The target was a DUF1508 domain-containing protein from Gammaproteobacteria, represented by this sequence: MPMLEPWSDHEQPDGSIEVKREGELRFTLTWVQAYGQWELRRNGESEVIERDQYRNDLFSAIQSGRIK

The starting binder was an antibody Fv, with its heavy chain (HC) and light chain (LC) each numbered sequentially: VH: EVQLVESGGGLVQPGGSLRLSCAASGFPISEETINWVRQAPGKGLEWVSWITWDEDNTYYADSVKGRFTISRDNAKNSLSLQMNSLRDEDTAVYYCARWRFSRIKGGMDVWGQGTTVTVSS VL: DIQMTQSPSSVSASVGDRVTITCRASQGISKFLAWYQQKPGKAPKFLIYATSKLDSGVPSRFSGSGSGTDFTLTISSLQPEDFATYYCLQYKELPATFGGGTKVEIK

Folding the sequences together gives this model.
Amino acid sequence: MPMLEPWSDHEQPDGSIEVKREGELRFTLTWVQAYGQWELRRNGESEVIERDQYRNDLFSAIQSGRIK
Amino acid sequence: EVQLVESGGGLVQPGGSLRLSCAASGFPISEETINWVRQAPGKGLEWVSWITWDEDNTYYADSVKGRFTISRDNAKNSLSLQMNSLRDEDTAVYYCARWRFSRIKGGMDVWGQGTTVTVSS
Amino acid sequence: DIQMTQSPSSVSASVGDRVTITCRASQGISKFLAWYQQKPGKAPKFLIYATSKLDSGVPSRFSGSGSGTDFTLTISSLQPEDFATYYCLQYKELPATFGGGTKVEIK
């Protein structure tokens, strides 16, 4: 059975990023220019759960399980 | 070793101007968000201004908006705070501090020693 | 703007005491609260970010907790080097705002 890449990120027309696990939307990343930072939210929630100036820091943390 | 060093403080009359500098060593200041924070004698800390690492977006506290201008000098690996129309209440020690949001960490992790501005008749 | 109310303004304590300092935000700031230590004549020193995460090299006797609007810094067993003024900082929204400070003094 081939190994599946479970996490993927998908840039949207508005510049936000949808982060999916096996095709299901789990997180969103939104760039906030005033802060120079990406904001991470769980799908369907308004609370910012993490921030980072580099989106790859956030995506790597999701892939590794540091962010659930 | 990362370091920030402020300079340019001094005595100035109300209505005067002063330019502070913040020199960085051990990292390129052009890649960082840098803040100014001040502390009046015997008082607490007050956030003043920042300039963001991406596209130099600036923000100022209401108490200084329109009078102070933060800017970057990448050739000198430094930034400046131009202070115009100074008032007695601007008397403070002025710190520059690096704001880091990388590796899921956040906060002002590197501070200078501060430079003293005295606004007095 | 988000106002930070820090209490108490001062506390007298002995070496070995447990010290608790509180900050209250005027509106929800999620977990975006930091703590700084400042000794006279020195720049602030970064202690805690994201409410509870210690900066590298900060002793484990320091801890932070809270969420939303109510936050605490706890020093579990006060040491001689911990006599200082402590500040909270909200960084959820600009302008970032500090609490008024808590001076921890020798009893």
């Amino acid at each position: 059975m081939p190994m599946l890449e479970p996490w993927s990120d998908h840039e949207q027309p508005d510049g936000s990023i949808e982060v999916k696990r096996e095709g299901e939307l789990r997180f969103t990343l939104t760039w906030v220019q005033a802060y120079g930072q990406w904001e991470l939210r769980r799908n369907g929630e308004s609370e910012v759960i993490e921030r980072d100036q580099y989106r790859n820091d956030l995506f790597s943390a999701i892939q590794s399980g540091r962010i659930k | 070793e990362v370091q920030l060093v402020e300079s340019g403080g001094g005595l100035v009359q109300p209505g005067g101007s002063l330019r502070l500098s913040c020199a960085a060593s051990g990292f390129p200041i052009s890649e960082e968000t840098i803040n100014w924070v001040r502390q009046a004698p015997g008082k607490g800390l007050e956030w003043v201004s920042w300039i963001t690492w991406d596209e130099d977006n600036t923000y100022y506290a209401d108490s200084v908006k329109g009078r102070f201008t933060i800017s970057r000098d990448n050739a000198k690996n430094s930034l400046s705070l131009q202070m115009n129309s100074l008032r007695d209440e601007d008397t403070a020690v002025y710190y520059c501090a690096r704001w880091r949001f990388s590796r899921i960490k956040g906060g002002m992790d590197v501070w200078g020693q501060g430079t003293t501005v005295t606004v007095s008749s | 703007d988000i106002q930070m109310t820090q209490s108490p303004s001062s506390v007298s304590a002995s070496v070995g005491d447990r010290v608790t300092i509180t900050c209250r935000a005027s509106q929800g700031i999620s977990k975006f609260l930091a703590w700084y230590q400042q000794k006279p004549g020195k720049a602030p020193k970064f202690l805690i970010y994201a409410t509870s995460k210690l900066d590298s090299g900060v002793p484990s006797r320091f801890s932070g907790s809270g969420s939303g609007t109510d936050f605490t810094l706890t020093i579990s067993s006060l040491q001689p080097e911990d006599f200082a003024t402590y500040y909270c900082l909200q960084y959820k929204e600009l302008p970032a705002t500090f609490g008024g400070g808590t001076k921890v003094e020798i009893k």

All structures, and all judgements of whether an edit strengthened, weakened or maintained binding, were computed rather than measured.

The first step, LC p.Phe32Glu in CDR-L1, was expected to weaken binding greatly relative to the starting design, which served as the baseline. The phenylalanine had rested against target Val48 and Arg51, whereas the glutamate variant could not be placed reliably on the target. Although glutamate can pair with arginine, that possibility apparently did not compensate for the loss of a broad nonpolar ring.

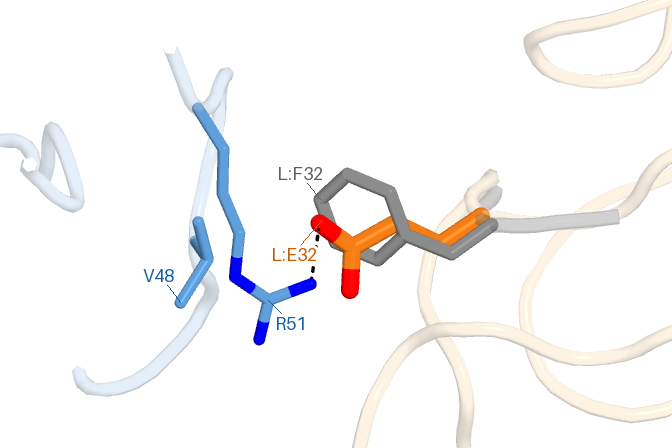
LC p.Phe32Glu is shown near target Val48 and Arg51, with the old side chain in gray, the new one in orange and target residues in blue. Here and below, any dashes link polar atoms that lie close in one sampled model; the text follows the consensus of the predictions, so the two can differ.

Against the target, the HC p.Ser102His form was predicted to perform far worse than the baseline. The serine, in CDR-H3, had lain against target Tyr54, and with histidine there the complex had no dependable arrangement. An imidazole ring needs much more room than a serine side chain, so crowding was a plausible cause.

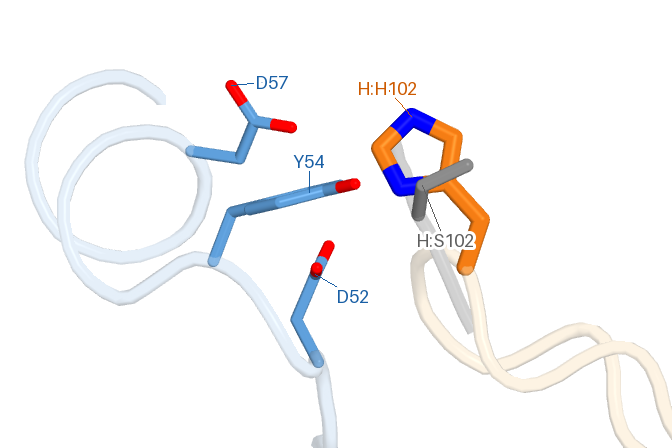
HC p.Ser102His is shown with target Asp52, Tyr54 and Asp57.

The next edit was LC p.Leu94Phe in CDR-L3, and the binder's modelled hold on the target became looser. The leucine had touched target Tyr35 while its backbone hydrogen-bonded to the same residue. Phenylalanine kept the hydrophobic character, but the binding geometry became uncertain, suggesting that a larger, flat ring fitted less well than a branched aliphatic group.

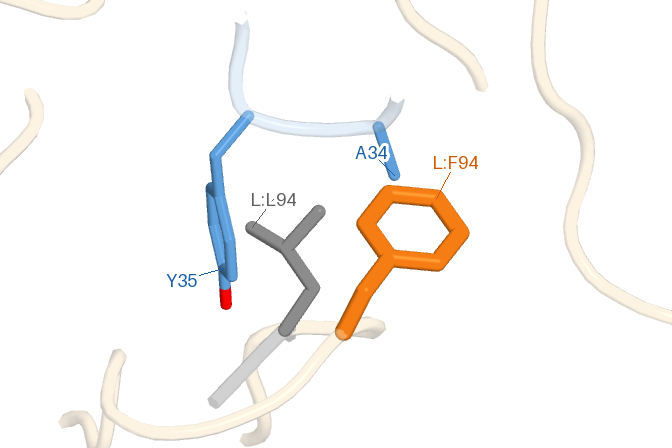
LC p.Leu94Phe is shown beside target Ala34 and Tyr35.

HC p.Ile104Thr in CDR-H3 was expected to reduce binding sharply. The isoleucine had nestled against target Glu50, Asp57 and Leu58, with a hydrogen bond from its backbone to target Asp52. No trustworthy complex emerged for the variant. Being shorter and more polar, threonine probably covered less of Leu58 and of the nonpolar portions of the nearby acidic residues.

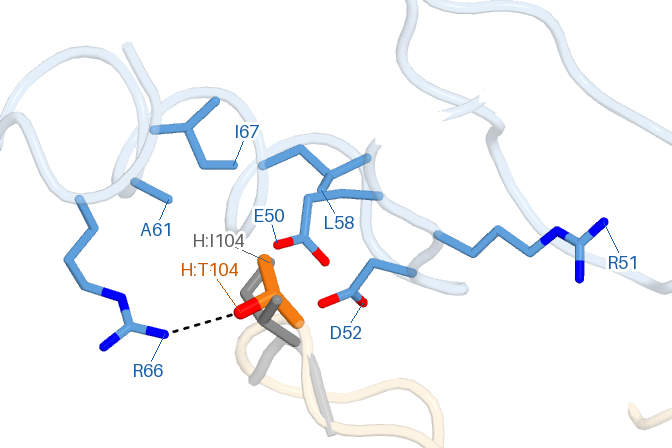
HC p.Ile104Thr is shown among target residues including Glu50, Asp52, Leu58 and Ala61.

The LC p.Lys31Phe form fared much worse than the baseline in the calculations. This CDR-L1 lysine had formed a salt bridge with target Glu50 and a hydrogen bond to the backbone of target Ile49. A phenyl ring can supply neither interaction, which offered a likely explanation, although the variant's own contacts remained unresolved.

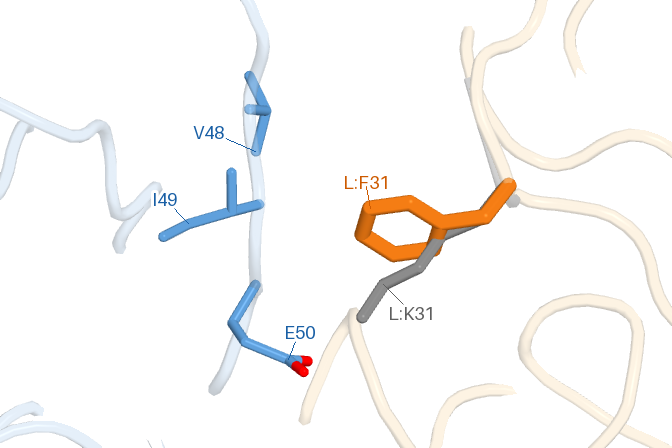
LC p.Lys31Phe is overlaid on the baseline pose, with target Val48, Ile49 and Glu50.

With HC p.Ser102Phe, the predicted grip on the target was far looser. An aromatic ring might in principle have stacked on target Tyr54, which the serine had contacted, but no credible binding mode resulted. Together with the histidine variant, this suggested that the position had little room for a ring, whether polar or nonpolar.

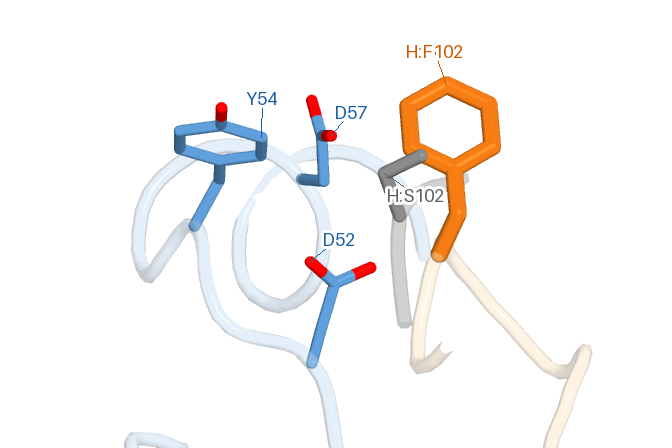
HC p.Ser102Phe is shown near target Asp52, Tyr54 and Asp57.

LC p.Phe32Trp was predicted to impair binding severely. The edit kept an aromatic residue where phenylalanine had met target Val48 and Arg51, yet the binder's placement became doubtful. Aromatic character alone therefore seemed insufficient, and the larger indole may have been unable to lie against the same surface without displacing its neighbours.

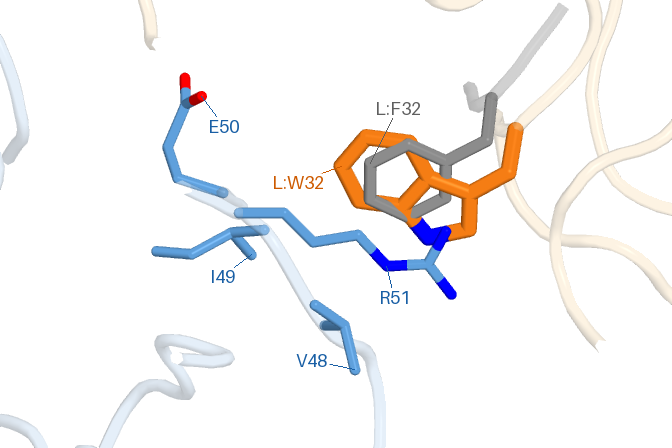
LC p.Phe32Trp is shown with target Val48, Ile49, Glu50 and Arg51.

In the modelling, the HC p.Trp53Asn form fell far below the baseline. This CDR-H2 tryptophan had spread across target Trp31, Gly36, Gln53 and Tyr54 and had hydrogen-bonded to the Gly36 backbone. The asparagine variant gave no well-defined complex. Asparagine can still donate a hydrogen bond, so the lost breadth and reach of the indole were the likelier problem.

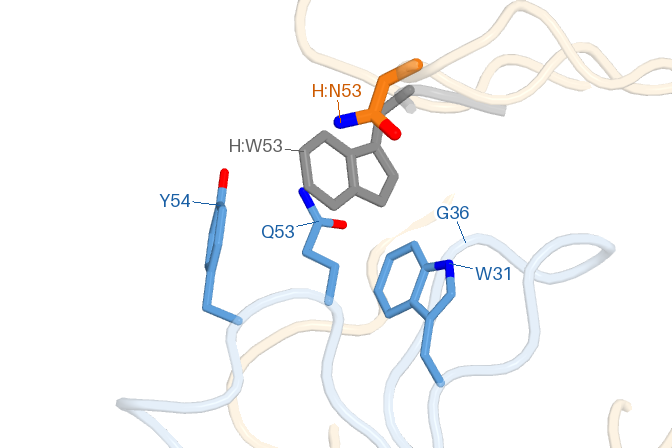
HC p.Trp53Asn is superimposed on the baseline pose, with target Trp31, Gly36, Gln53 and Tyr54.

The following step introduced LC p.Lys31Ala, and the computed hold slackened greatly. Alanine lacked the charged group with which lysine had reached target Glu50 and the Ile49 backbone, and the variant could not be positioned with confidence. Because a small replacement and a bulky one had both been costly, loss of the lysine's polar interactions explained the results better than crowding did.

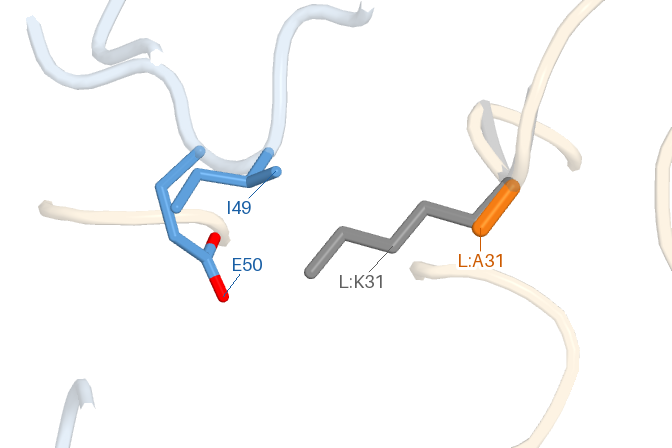
LC p.Lys31Ala is overlaid on the baseline pose, beside target Ile49 and Glu50.

LC p.Ser30Val in CDR-L1 was expected to improve binding, and the variant became the new baseline. The serine had hydrogen-bonded to target Glu47, whereas valine leaned against that residue instead. A hydroxyl must give up water to bond with a carboxylate, so the original interaction may have been worth little, and close contact with a small branched side chain may have been worth more.

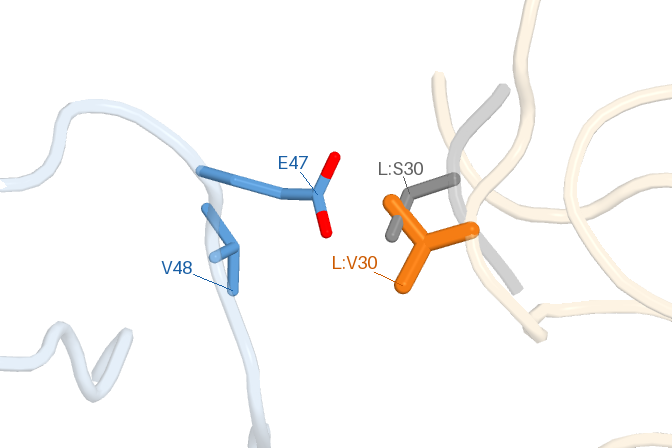
LC p.Ser30Val is shown next to target Glu47 and Val48.

The HC p.Arg103Gly form was predicted to do far worse than the baseline, which now carried LC Val30. This CDR-H3 arginine had hydrogen-bonded to target Asp52 and Asp57 through its backbone. Glycine retained those backbone atoms, yet no reliable pose was obtained, so the contacts alone did not explain the result. Added loop flexibility, or the loss of positive charge near acidic residues, may have contributed.

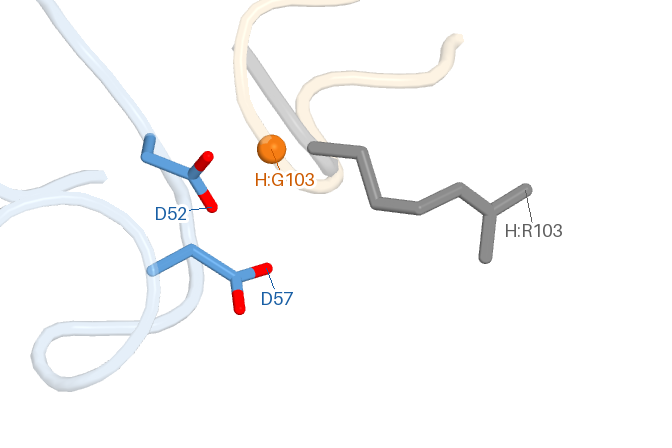
HC p.Arg103Gly is shown with target Asp52 and Asp57.

After HC p.Lys105Tyr, also in CDR-H3, the modelled hold was much weaker. The lysine had only grazed target Asp52, and the tyrosine variant's interface was indeterminate. Such marginal contact did not account for so large an effect, which might instead have reflected longer-range electrostatics or a change in the shape of the loop.

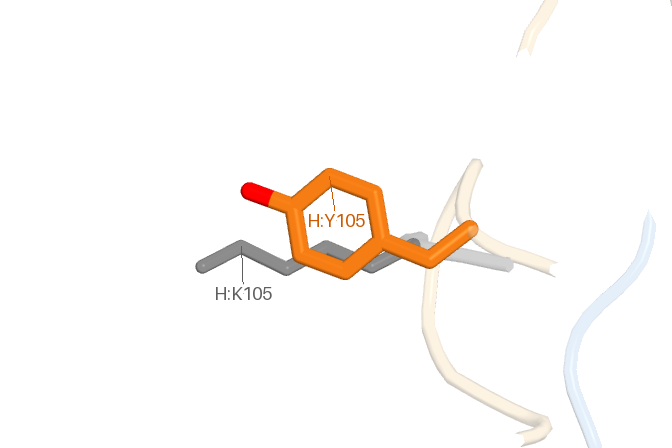
HC p.Lys105Tyr is shown with no target residue near enough to be drawn.

HC p.Trp53Ser was expected to weaken binding drastically. In the current baseline, the tryptophan lay against target Trp31 and Gln53 and still bonded to the Gly36 backbone. Serine, like asparagine before it, left the complex poorly defined, reinforcing the inference that a small polar side chain could not span this part of the target.

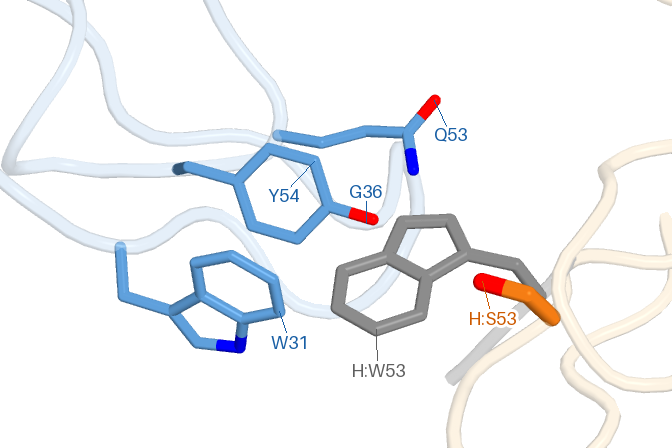
HC p.Trp53Ser is superimposed on the baseline pose, with target Trp31, Gly36, Gln53 and Tyr54.

Against the target, the HC p.Asp54Thr form was computed to perform much worse than the baseline. The CDR-H2 aspartate had contacted target Trp31 and had hydrogen-bonded to target Gln33 through both backbone and side chain. No convincing pose was found with threonine. Its hydroxyl probably could not reproduce the carboxylate's bonding geometry, and its branching may also have disturbed the loop.

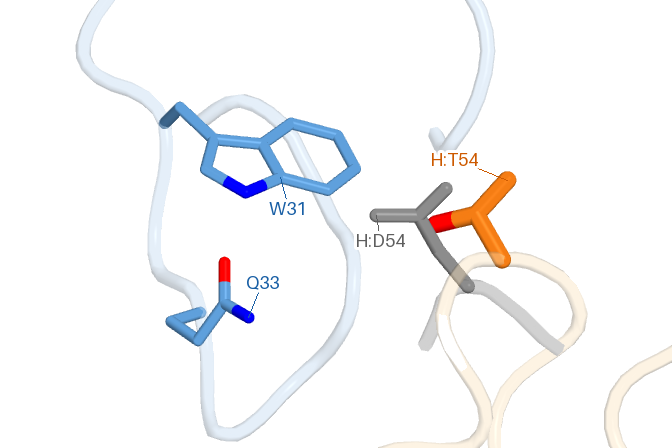
HC p.Asp54Thr is shown beside target Trp31 and Gln33.

The next edit, HC p.Phe101Met in CDR-H3, tightened the predicted hold and joined LC Val30 in the baseline. Like phenylalanine, methionine contacted target Gln37 and Gln53 and kept the backbone-to-backbone hydrogen bond with Gln53. A further bond from the binder's backbone to Gln53 disappeared, while neighbouring HC Ser102 came into contact with that residue. The more flexible side chain may have let the loop settle more comfortably against the target.

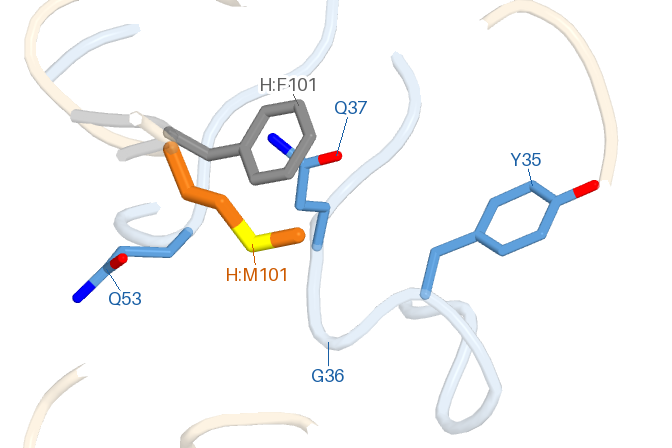
HC p.Phe101Met is shown with target Tyr35, Gly36, Gln37 and Gln53.

HC p.Asn57Val in CDR-H2 was expected to diminish binding greatly. The asparagine had both touched target Gln33 and hydrogen-bonded to its backbone. Valine preserved the packing but lost the bond, and HC Ser102 also lost contact with target Gln53. In contrast to LC position 30, this site appeared to depend on its polar interaction, perhaps because valine left a target backbone group without a partner.

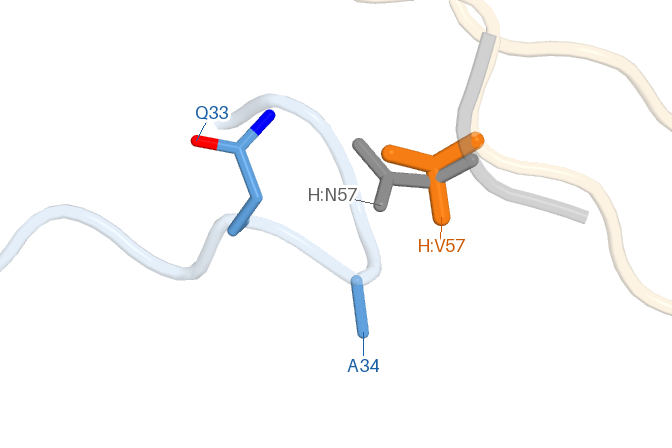
HC p.Asn57Val is shown near target Gln33 and Ala34.

The HC p.Ile104Leu form was predicted to outperform the baseline and was carried forward in its place. Leucine kept the contacts with target Glu50, Asp57 and Leu58 and the backbone hydrogen bond to target Asp52, and it now packed against Asp52 as well. HC Met101 meanwhile ceased to pack against target Gln53. Moving the branch point outward probably improved the fit while conserving the nonpolar bulk that threonine had lacked.

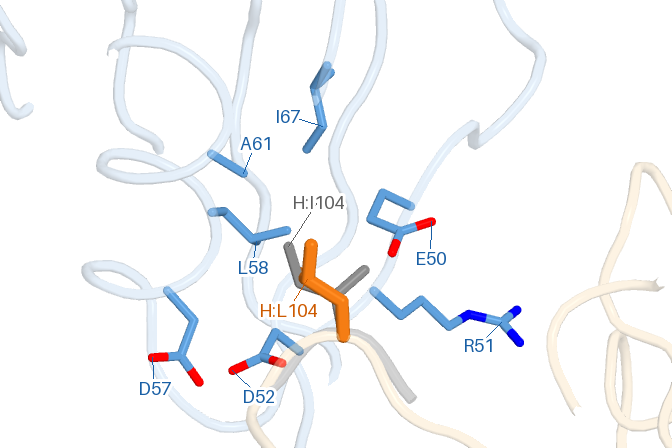
HC p.Ile104Leu is shown among target residues including Glu50, Asp52, Asp57 and Leu58.

With LC p.Phe32Asp, the computed grip became far looser, and the baseline was retained. The ring that had covered target Val48 and Arg51 gave way to a short acidic side chain, and the binder's orientation became uncertain. Alongside the glutamate and tryptophan variants, this suggested that both the size and the nonpolar character of phenylalanine mattered.

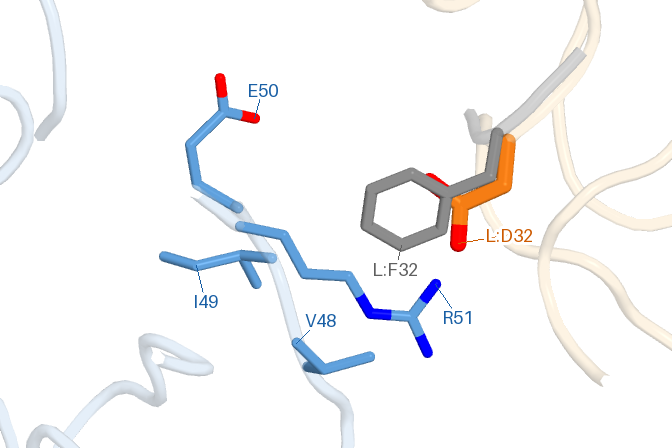
LC p.Phe32Asp is overlaid on the baseline pose, with target Val48, Ile49, Glu50 and Arg51.

The best design overall combined LC p.Ser30Val, HC p.Phe101Met and HC p.Ile104Leu. It was predicted to bind far better than the starting design, and its interface was modelled with confidence.

Its sequence was: VH: EVQLVESGGGLVQPGGSLRLSCAASGFPISEETINWVRQAPGKGLEWVSWITWDEDNTYYADSVKGRFTISRDNAKNSLSLQMNSLRDEDTAVYYCARWRMSRLKGGMDVWGQGTTVTVSS VL: DIQMTQSPSSVSASVGDRVTITCRASQGIVKFLAWYQQKPGKAPKFLIYATSKLDSGVPSRFSGSGSGTDFTLTISSLQPEDFATYYCLQYKELPATFGGGTKVEIK

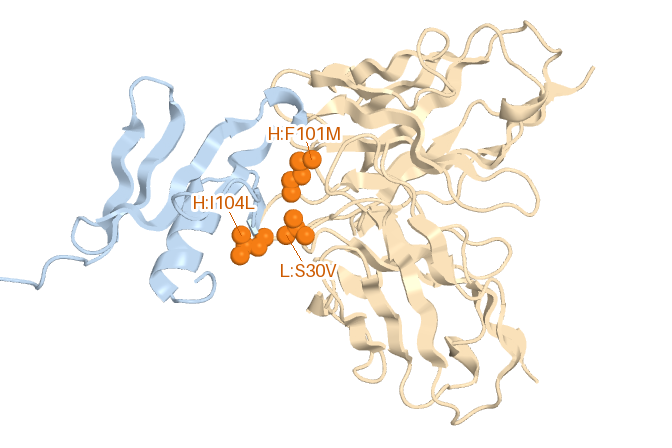
The whole final complex is shown with the target in pale blue, the binder in pale orange and the side chains differing from the start as orange spheres.

Taken together, the predictions favored a binder that combined closely fitted side chains with hydrogen bonds involving the backbone. In CDR-H3, whose backbone bonded to target Asp52, Gln53 and Asp57, they favored a flexible methionine at HC 101 against target Gln37, a small serine at HC 102 against target Tyr54, and leucine at HC 104 reaching target Leu58 and its acidic neighbours. HC Arg103 and Lys105 were best retained, although each was compared with only one alternative. In CDR-H2, the preference was for the broad indole of HC Trp53 over target Trp31 and Gln53, with the polar HC Asp54 and Asn57 bonding to target Gln33.

On the light chain, the predictions favored a small nonpolar valine at LC 30 against target Glu47, a positive lysine at LC 31 opposite target Glu50, phenylalanine at LC 32 over target Val48 and Arg51, and an aliphatic leucine at LC 94 against target Tyr35. HC Trp50 also met target Tyr35, and the backbones of LC Tyr91 and Lys92 bonded to target Arg51, but these positions were not varied. The changes to avoid, by these predictions, were rings at HC 102 or LC 94, acidic or larger residues at LC 32, small polar residues at HC 53 or HC 104, removal of the positive charges at LC 31, HC 103 or HC 105, and replacement of the side chains that hydrogen-bonded to target Gln33.